Designing a minibinder for a RimI-like acetylase

The target is the ribosomal protein S18 acetylase RimI-like enzyme from Bacteroidota.

Target sequence: MIAQAVQEDIPHIVDLLNSAYRGERSQKGWTTEAHLIAGDVRTDEADVLKVFQQPGSVILKYTNDAGEIIGTVNLQQHERGVYLGMFAVNPNLQGGGIGKQLLKAADEHAKKVGSATIYMSVISVRSELIDWYKRHGYAETGERKPFVQDNLTGTHLQPLEFLILEKQIQ

Starting binder sequence: MKKKEMFELLLQAREVLLEKSPEIMIEVNKVLTKYFGPSGADADYDDVPEEELYDDSLKVVKKAKENNPSDEEIEEILKRLEALQ

Predicted structure:
């Protein structure tokens, strides 16, 4: 079931994001970034709260029948379009179509807010993930951004940069 | 049907390779991500290109076999994958 997250969900969303992308827990899933970025931290509560409080920003949660948050996506309305970020599925539950359902919910949100586009940043060497997004209507814009190593999100094991992908809504 | 079995065989390979060849497990993860992303295998599998999945799966499992030539589990996975052609 997909619904908007509330502020009380933030600690669980932080844990989900960290477990999906970083450290030993992410090794249970196949979309992990642990081979690109060392450390156990992808984000923290302060970063997620900032995004949660931003005008035009929503965080969607996917909850299972037990009420556990097992998937998430953040959708931020900007002049360019809706930015899609913080996209994660529980690494033990990857499979079962949760990611596709969240991408469909993102499309519906963009239509609801009247945006013509959704766009995202993807680590450029994750060509396999880029290919998966392309099968869901996204295209490379040709735009690249530096991915600057900071003190929070782990140690880059190789040089990294972002590619920008964009999808036309309707 | 074939897409579901290939998905399951890739998951089995991944389990074996986690201990034995983590660098090749990363290659298996790439195949899983390319075709299934975080959503994984849905019941209908309609958006998965079957021949491309087969070719990529065969390539990565053959690489796993080359790096683990006496491993019986990898050999069985390869045999089952080849039987799907």
């Amino acid at each position: 079931m997909i619904a908007q997250a509330v502020q009380e969900d933030i600690p669980h969303i932080v844990d989900l994001l960290n477990s999906a992308y970083r450290g030993e827990r992410s090794q249970k899933g196949w979309t992990t970034e642990a081979h690109l970025i060392a450390g156990d931290v992808r984000t923290d509560e302060a970063d997620v709260l900032k995004v949660f409080q931003q005008p035009g920003s929503v965080i969607l949660k996917y909850t299972n029948d037990a009420g556990e948050i097992i998937g998430t996506v953040n959708l931020q309305q900007h002049e360019r379009g809706v930015y899609l970020g913080m996209f994660a599925v529980n690494p033990n539950l990857q499979g079962g179509g949760i990611g596709k359902q969240l991408l469909k919910a993102a499309d519906e949100h963009a239509k609801k807010v009247g945006s013509a586009t959704i766009y995202m940043s993807v680590i450029s060497v994750r060509s396999e993930l880029i290919d998966w997004y392309k099968r869901h209507g996204y295209a490379e814009t040709g735009e690249r951004k530096p991915f600057v190593q900071d003190n929070l999100t782990g140690t880059h094991l190789q040089p990294l940069e972002f590619l920008i992908l964009e999808k036309q809504i309707q | 049907m074939k897409k579901k079995e290939m998905f399951e065989l890739l998951l089995q390979a991944r389990e074996v390779l986690l201990e034995k060849s983590p660098e090749i497990m990363i290659e298996v993860n790439k195949v899983l991500t390319k075709y299934f992303g975080p959503s994984g295998a849905d019941a209908d599998y309609d958006d998965v290109p079957e021949e491309e999945l087969y070719d990529d799966s065969l390539k990565v499992v053959k690489k796993a076999k080359e790096n683990n030539p006496s491993d019986e589990e990898i050999e069985e996975i390869l045999k089952r994958l080849e039987a799907l052609q």

The structures and outcomes described here are computed by a structural model and have not been tested by experiment.

What happens when the binder's Thr33 changes to Glu and Val48 to Ile? Thr33 hydrogen-bonds to the backbone of target Trp30 and rests against target Thr31, Glu128 and Leu129, while Val48 grazes target Arg135.

Prediction: Binding is weaker, so the starting design remains the baseline. Glu33 forms a salt bridge with target Arg126, but it loses the hydrogen bond and brings negative charge near target Glu128, which may outweigh that gain. Ile48 makes no lasting contact.

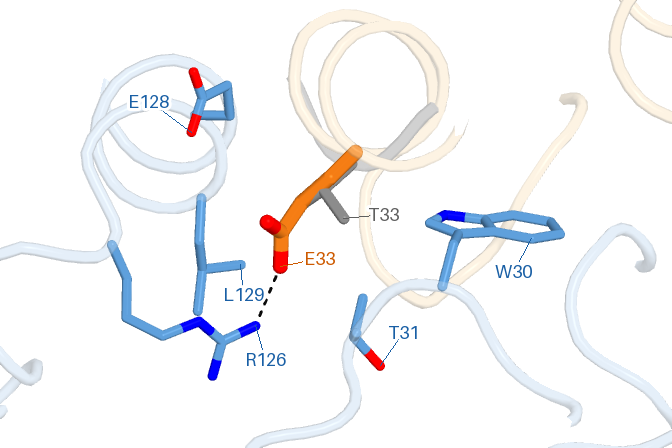
Thr33 to Glu near target Trp30, Arg126 and Glu128, with the old side chain gray, the new one orange and target residues blue. These views use one predicted model apiece and draw its polar contacts as dashes; the text follows the consensus of the predictions, so the two can differ.

How does the binder fare with Leu11 to Ser, Met25 to Thr and Gly37 to Gln? Leu11 lies against target Trp30, Met25 brushes target Gln27, and Gly37's backbone hydrogen-bonds to target Trp30.

Prediction: Binding is much weaker, with no reliable placement on the target, and the baseline stands. Shrinking Leu11 or adding a side chain at Gly37 could disturb the fit around the tryptophan.

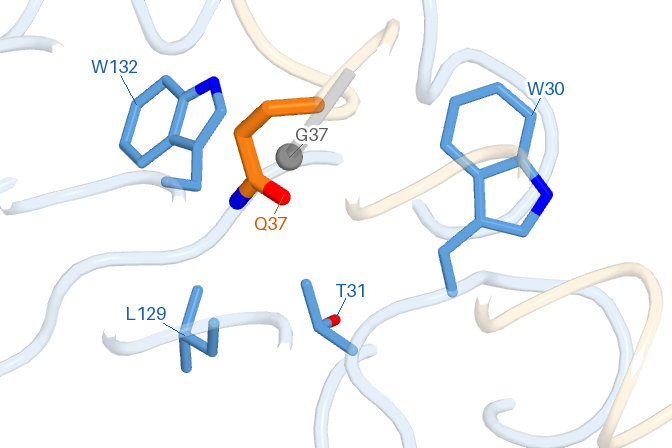
Gly37 to Gln, with target Trp30, Thr31, Leu129 and Trp132.

What about Leu11 to Gln with Lys34 to Arg? Leu11 touches target Trp30. Lys34 leans on target Glu128, and its backbone hydrogen-bonds to target Arg135.

Prediction: This variant binds more strongly and becomes the baseline. Gln11 still meets the tryptophan, and Arg34 keeps the lysine's contacts while adding a salt bridge to target Asp131. Arginine's longer reach plausibly suits this acidic patch, although either mutation could contribute.

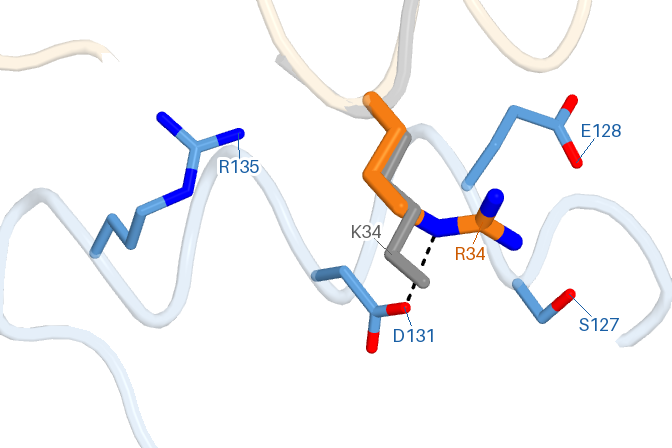
Lys34 to Arg, with target Glu128, Asp131 and Arg135.

What follows from Phe7 to Leu, Thr33 to Leu and Pro38 to Thr? Phe7 presses on target Trp30, and Thr33 hydrogen-bonds to that residue's backbone. Pro38 nestles against target Thr31, Phe87 and Trp132.

Prediction: Much weaker binding leaves the baseline in place, and the model finds no dependable pose. Leucine lacks threonine's hydroxyl, and losing the proline ring probably spoils the fit against the target's aromatic side chains.

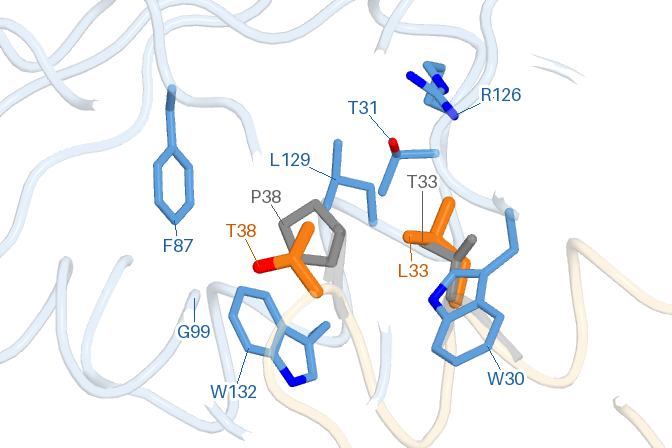
Thr33 to Leu and Pro38 to Thr, with target Trp30, Thr31, Phe87 and Trp132.

What if the binder takes Arg14 to Thr and Asn29 to Tyr? Arg14 hydrogen-bonds to the backbone of target Gln27 and Gly29, and Asn29 sits against target Trp30.

Prediction: Binding is far weaker, the pose is uncertain, and neither mutation is kept. Threonine is probably too short to reach the target backbone, and tyrosine may crowd the tryptophan.

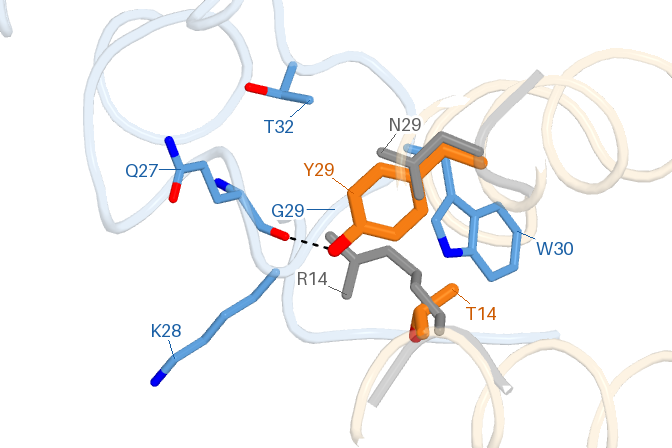
Asn29 to Tyr and Arg14 to Thr, with target Gln27, Gly29 and Trp30.

How do Phe7 to Thr, Ala43 to Thr and Asp47 to Thr work together? Phe7 contacts target Trp30, Ala43 skims target Gly95 to Gly97, and Asp47 forms a salt bridge with target Lys100.

Prediction: They give weaker binding and are dropped. Thr7 has no steady partner, Thr43 only brushes target Gly95, and Thr47 makes a backbone hydrogen bond to target Arg135. The lost aromatic contact and salt bridge are likely costs.

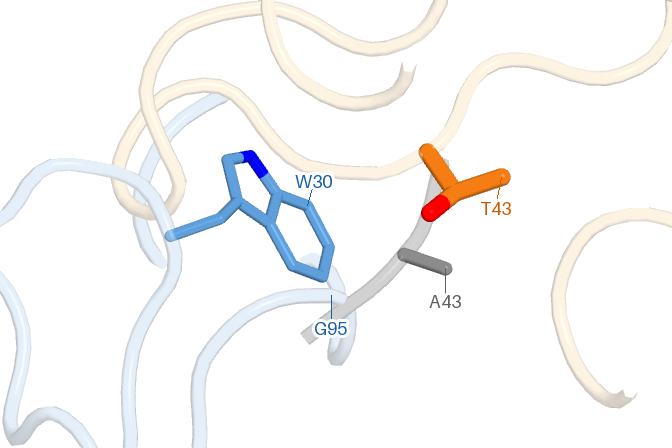
Ala43 to Thr, with target Trp30 and Gly95.

What is the effect of Gly37 to Ile and Asp42 to Met? Gly37's backbone hydrogen-bonds to target Trp30, and Asp42 hydrogen-bonds to the backbone of target Gly95 and Gly96.

Prediction: The baseline holds, as binding is much weaker and no convincing pose emerges. Methionine is a poor substitute for aspartate's hydrogen bonding, and branched isoleucine may resist a loop shape that glycine allows.

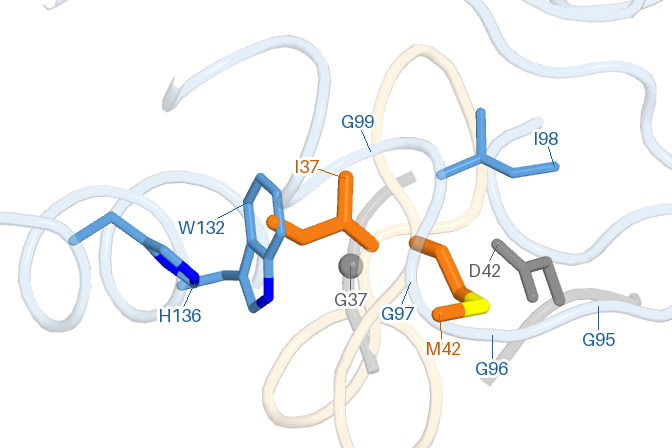
Asp42 to Met and Gly37 to Ile, laid onto the earlier design's pose, with target Gly95, Gly96 and Trp132.

How does the binder respond to Lys30 to Glu and Arg34 to Glu? Both original residues touch target Glu128, and Arg34 pairs with target Asp131.

Prediction: Binding becomes far weaker, without a trustworthy pose, so the variant is set aside. Negative side chains facing this acidic patch probably turn attraction into repulsion.

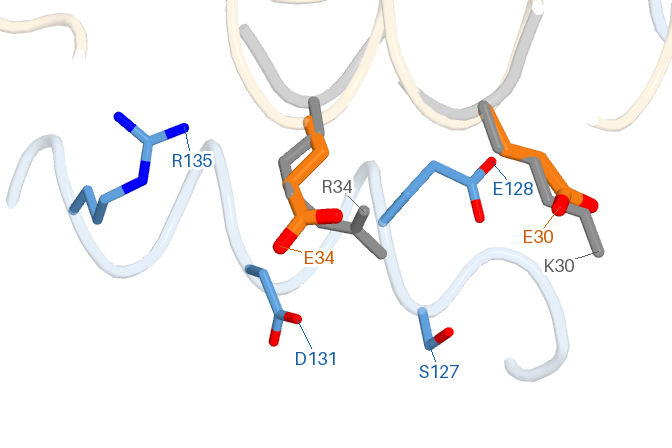
Arg34 to Glu and Lys30 to Glu, with target Glu128, Asp131 and Arg135.

What comes of Met25 to Lys, Asn29 to Asp and Leu32 to Met? Met25 has no stable contact in the baseline, while Asn29 and Leu32 both lie against target Trp30.

Prediction: Binding is stronger, and all three mutations join the baseline. Asp29 and Met32 stay against the tryptophan, and Lys25 hydrogen-bonds to target Gln27, including its backbone. Lysine's donor group offers a plausible explanation, though it is not tried alone.

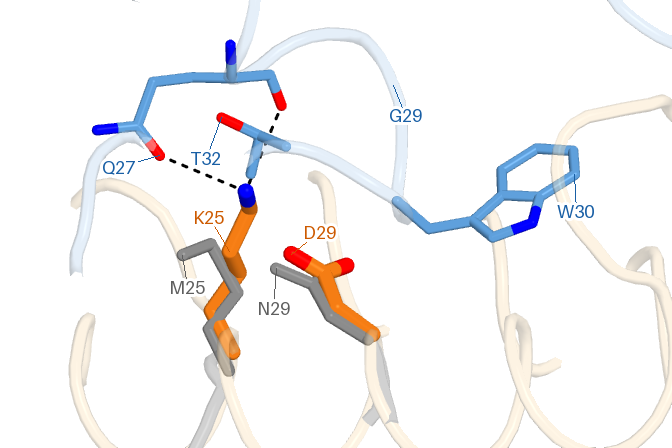
Asn29 to Asp and Met25 to Lys, with target Gln27, Gly29 and Trp30.

What do Phe7 to Met and Ser39 to Arg do? Phe7 rests on target Trp30. Ser39 touches target Ile98 and hydrogen-bonds to the backbone of target Gly99.

Prediction: The pair binds much more weakly and is discarded. Met7 loses steady contact with the tryptophan, and Arg39 only grazes the target, without serine's hydrogen bond. Arginine may be too large for serine's place beside the target's glycine-rich loop.

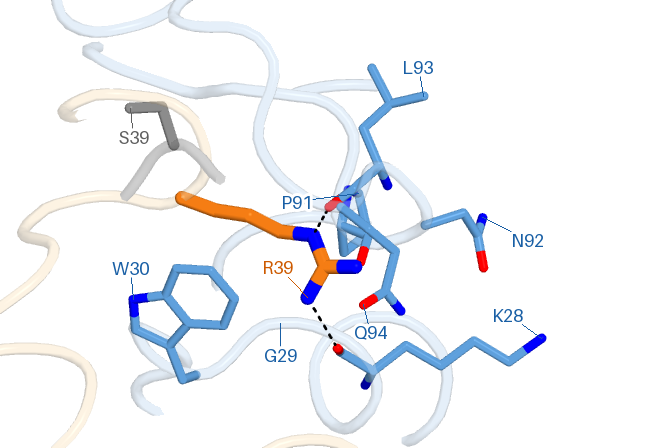
Ser39 to Arg, with target Trp30, Leu93 and Gln94.

What happens with Thr33 to Glu and Ser39 to Glu? The old side chains hydrogen-bond to the target backbone, Thr33 at Trp30 and Ser39 at Gly99.

Prediction: Binding is much weaker, and the baseline is unchanged. Glu33 again trades its hydrogen bond for a salt bridge with target Arg126. Glu39 hydrogen-bonds to target Thr31, Val89 and Gln94 and lies against target Phe87. These contacts do not explain the size of the loss, though partly burying a charge could be costly.

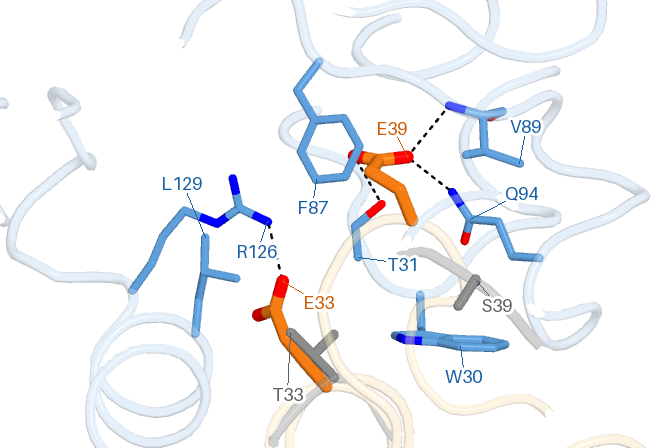
Ser39 to Glu and Thr33 to Glu, with target Thr31, Phe87, Val89, Gln94 and Arg126.

Where do Glu15 to Leu and Asp44 to Glu lead? Glu15 has no steady target contact, and Asp44 forms a salt bridge with target Lys100.

Prediction: They lead to weaker binding and are not retained. Neither new residue holds a contact, and binder Asp47 also loses its bridge to target Lys100. Side-chain length seems to matter here as well as charge.

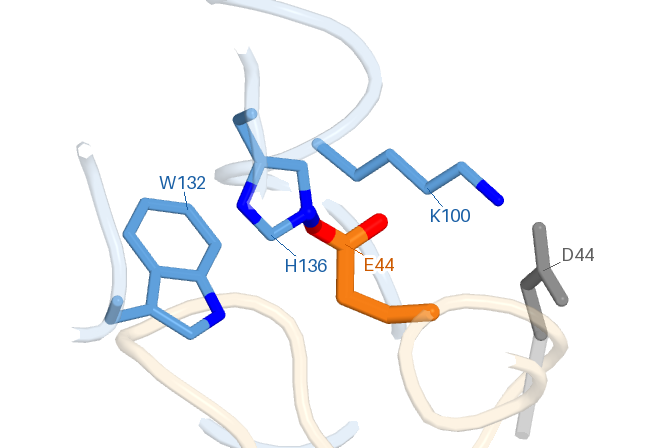
Asp44 to Glu, with the old binder laid onto the new pose, near target Lys100, Trp132 and His136.

How does a variant with Arg14 to Asn and Gly40 to Tyr compare? Arg14 hydrogen-bonds to the backbone of target Gln27, Lys28 and Gly29 and touches target Trp30. Gly40 lightly contacts target Trp30 and the glycine-rich loop.

Prediction: Binding is weaker, so the baseline stays. Tyr40 settles against target Thr31, Phe87, Ala88 and Val89, but Asn14 merely brushes arginine's former partners. The new packing probably fails to repay the lost hydrogen bonds.

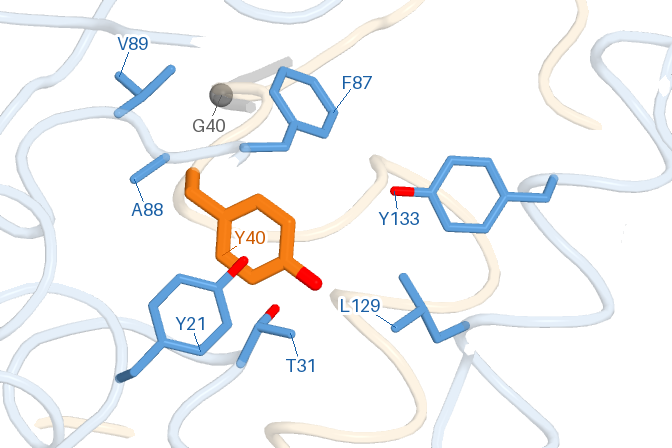
Gly40 to Tyr, with the old binder laid onto the new pose, near target Thr31, Phe87, Ala88 and Val89.

What results from Ser39 to Gly and Ala41 to Gly? Ser39 contacts target Ile98 and hydrogen-bonds to target Gly99, while Ala41 just reaches target Gly95.

Prediction: Stronger binding makes this the baseline. Gly39 forms backbone-to-backbone hydrogen bonds with target Gly97 and Ile98, and binder Pro38 gains one with target Gly99. Gly41 still makes only slight contact. Removing the side chains probably lets the two backbones fit together more closely.

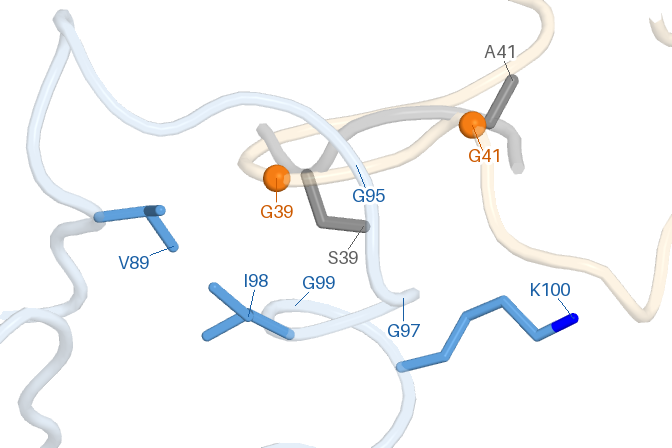
Ser39 to Gly and Ala41 to Gly, with target Gly95, Gly97, Ile98 and Gly99.

What changes with Lys30 to Phe, Arg34 to Lys and Pro49 to Gly? Lys30 touches target Glu128, Arg34 pairs with target Asp131, and Pro49 rests on target Arg135.

Prediction: Binding is far weaker, and the mutations are left behind. Phe30 adds contact with target His35, but Lys34 misses target Asp131, Gly49 loses its partner, and binder Asp44 lets go of target Lys100. These losses probably add up.

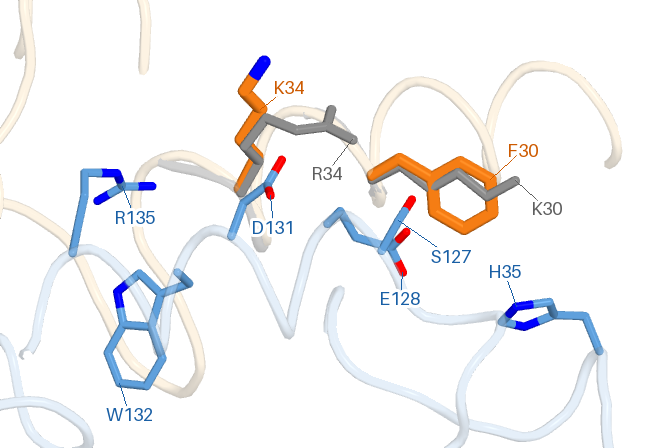
Arg34 to Lys and Lys30 to Phe, with target His35, Glu128 and Asp131.

The best design carries Leu11 to Gln, Met25 to Lys, Asn29 to Asp, Leu32 to Met, Lys34 to Arg, Ser39 to Gly and Ala41 to Gly. Its modelled interface is confident, and its predicted binding is much stronger than the starting design's.

Final binder sequence: MKKKEMFELLQQAREVLLEKSPEIKIEVDKVMTRYFGPGGGDADYDDVPEEELYDDSLKVVKKAKENNPSDEEIEEILKRLEALQ

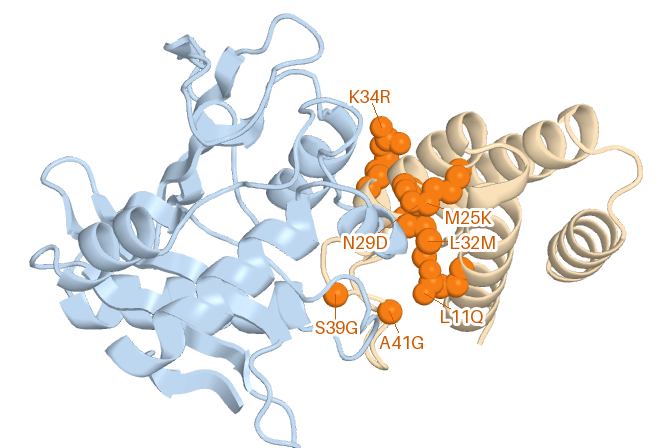
The final complex, with the target pale blue, the binder pale orange and side chains that differ from the start as orange spheres.

Every variant combines mutations, so single-position preferences are inferences. The predictions favor surrounding target Trp30 with the binder's aromatic Phe7 and medium-sized Gln11, Asp29 and Met32, with Thr33's hydroxyl bonding to the tryptophan's backbone. They favor long hydrogen-bond donors, binder Arg14 and Lys25, beside target Gln27.

Charges do best when complementary: binder Lys30 and Arg34 face target Glu128 and Asp131, and the short acids Asp44 and Asp47 face target Lys100. In the binder's loop, Pro38 fits against target Phe87 and Trp132, while glycines at 37, 39 and 40 present backbone for hydrogen bonding. The predictions argue against bulky side chains at those glycines, acids at binder positions 30, 33 and 34, and shortening Arg14, even when a variant gains contacts elsewhere.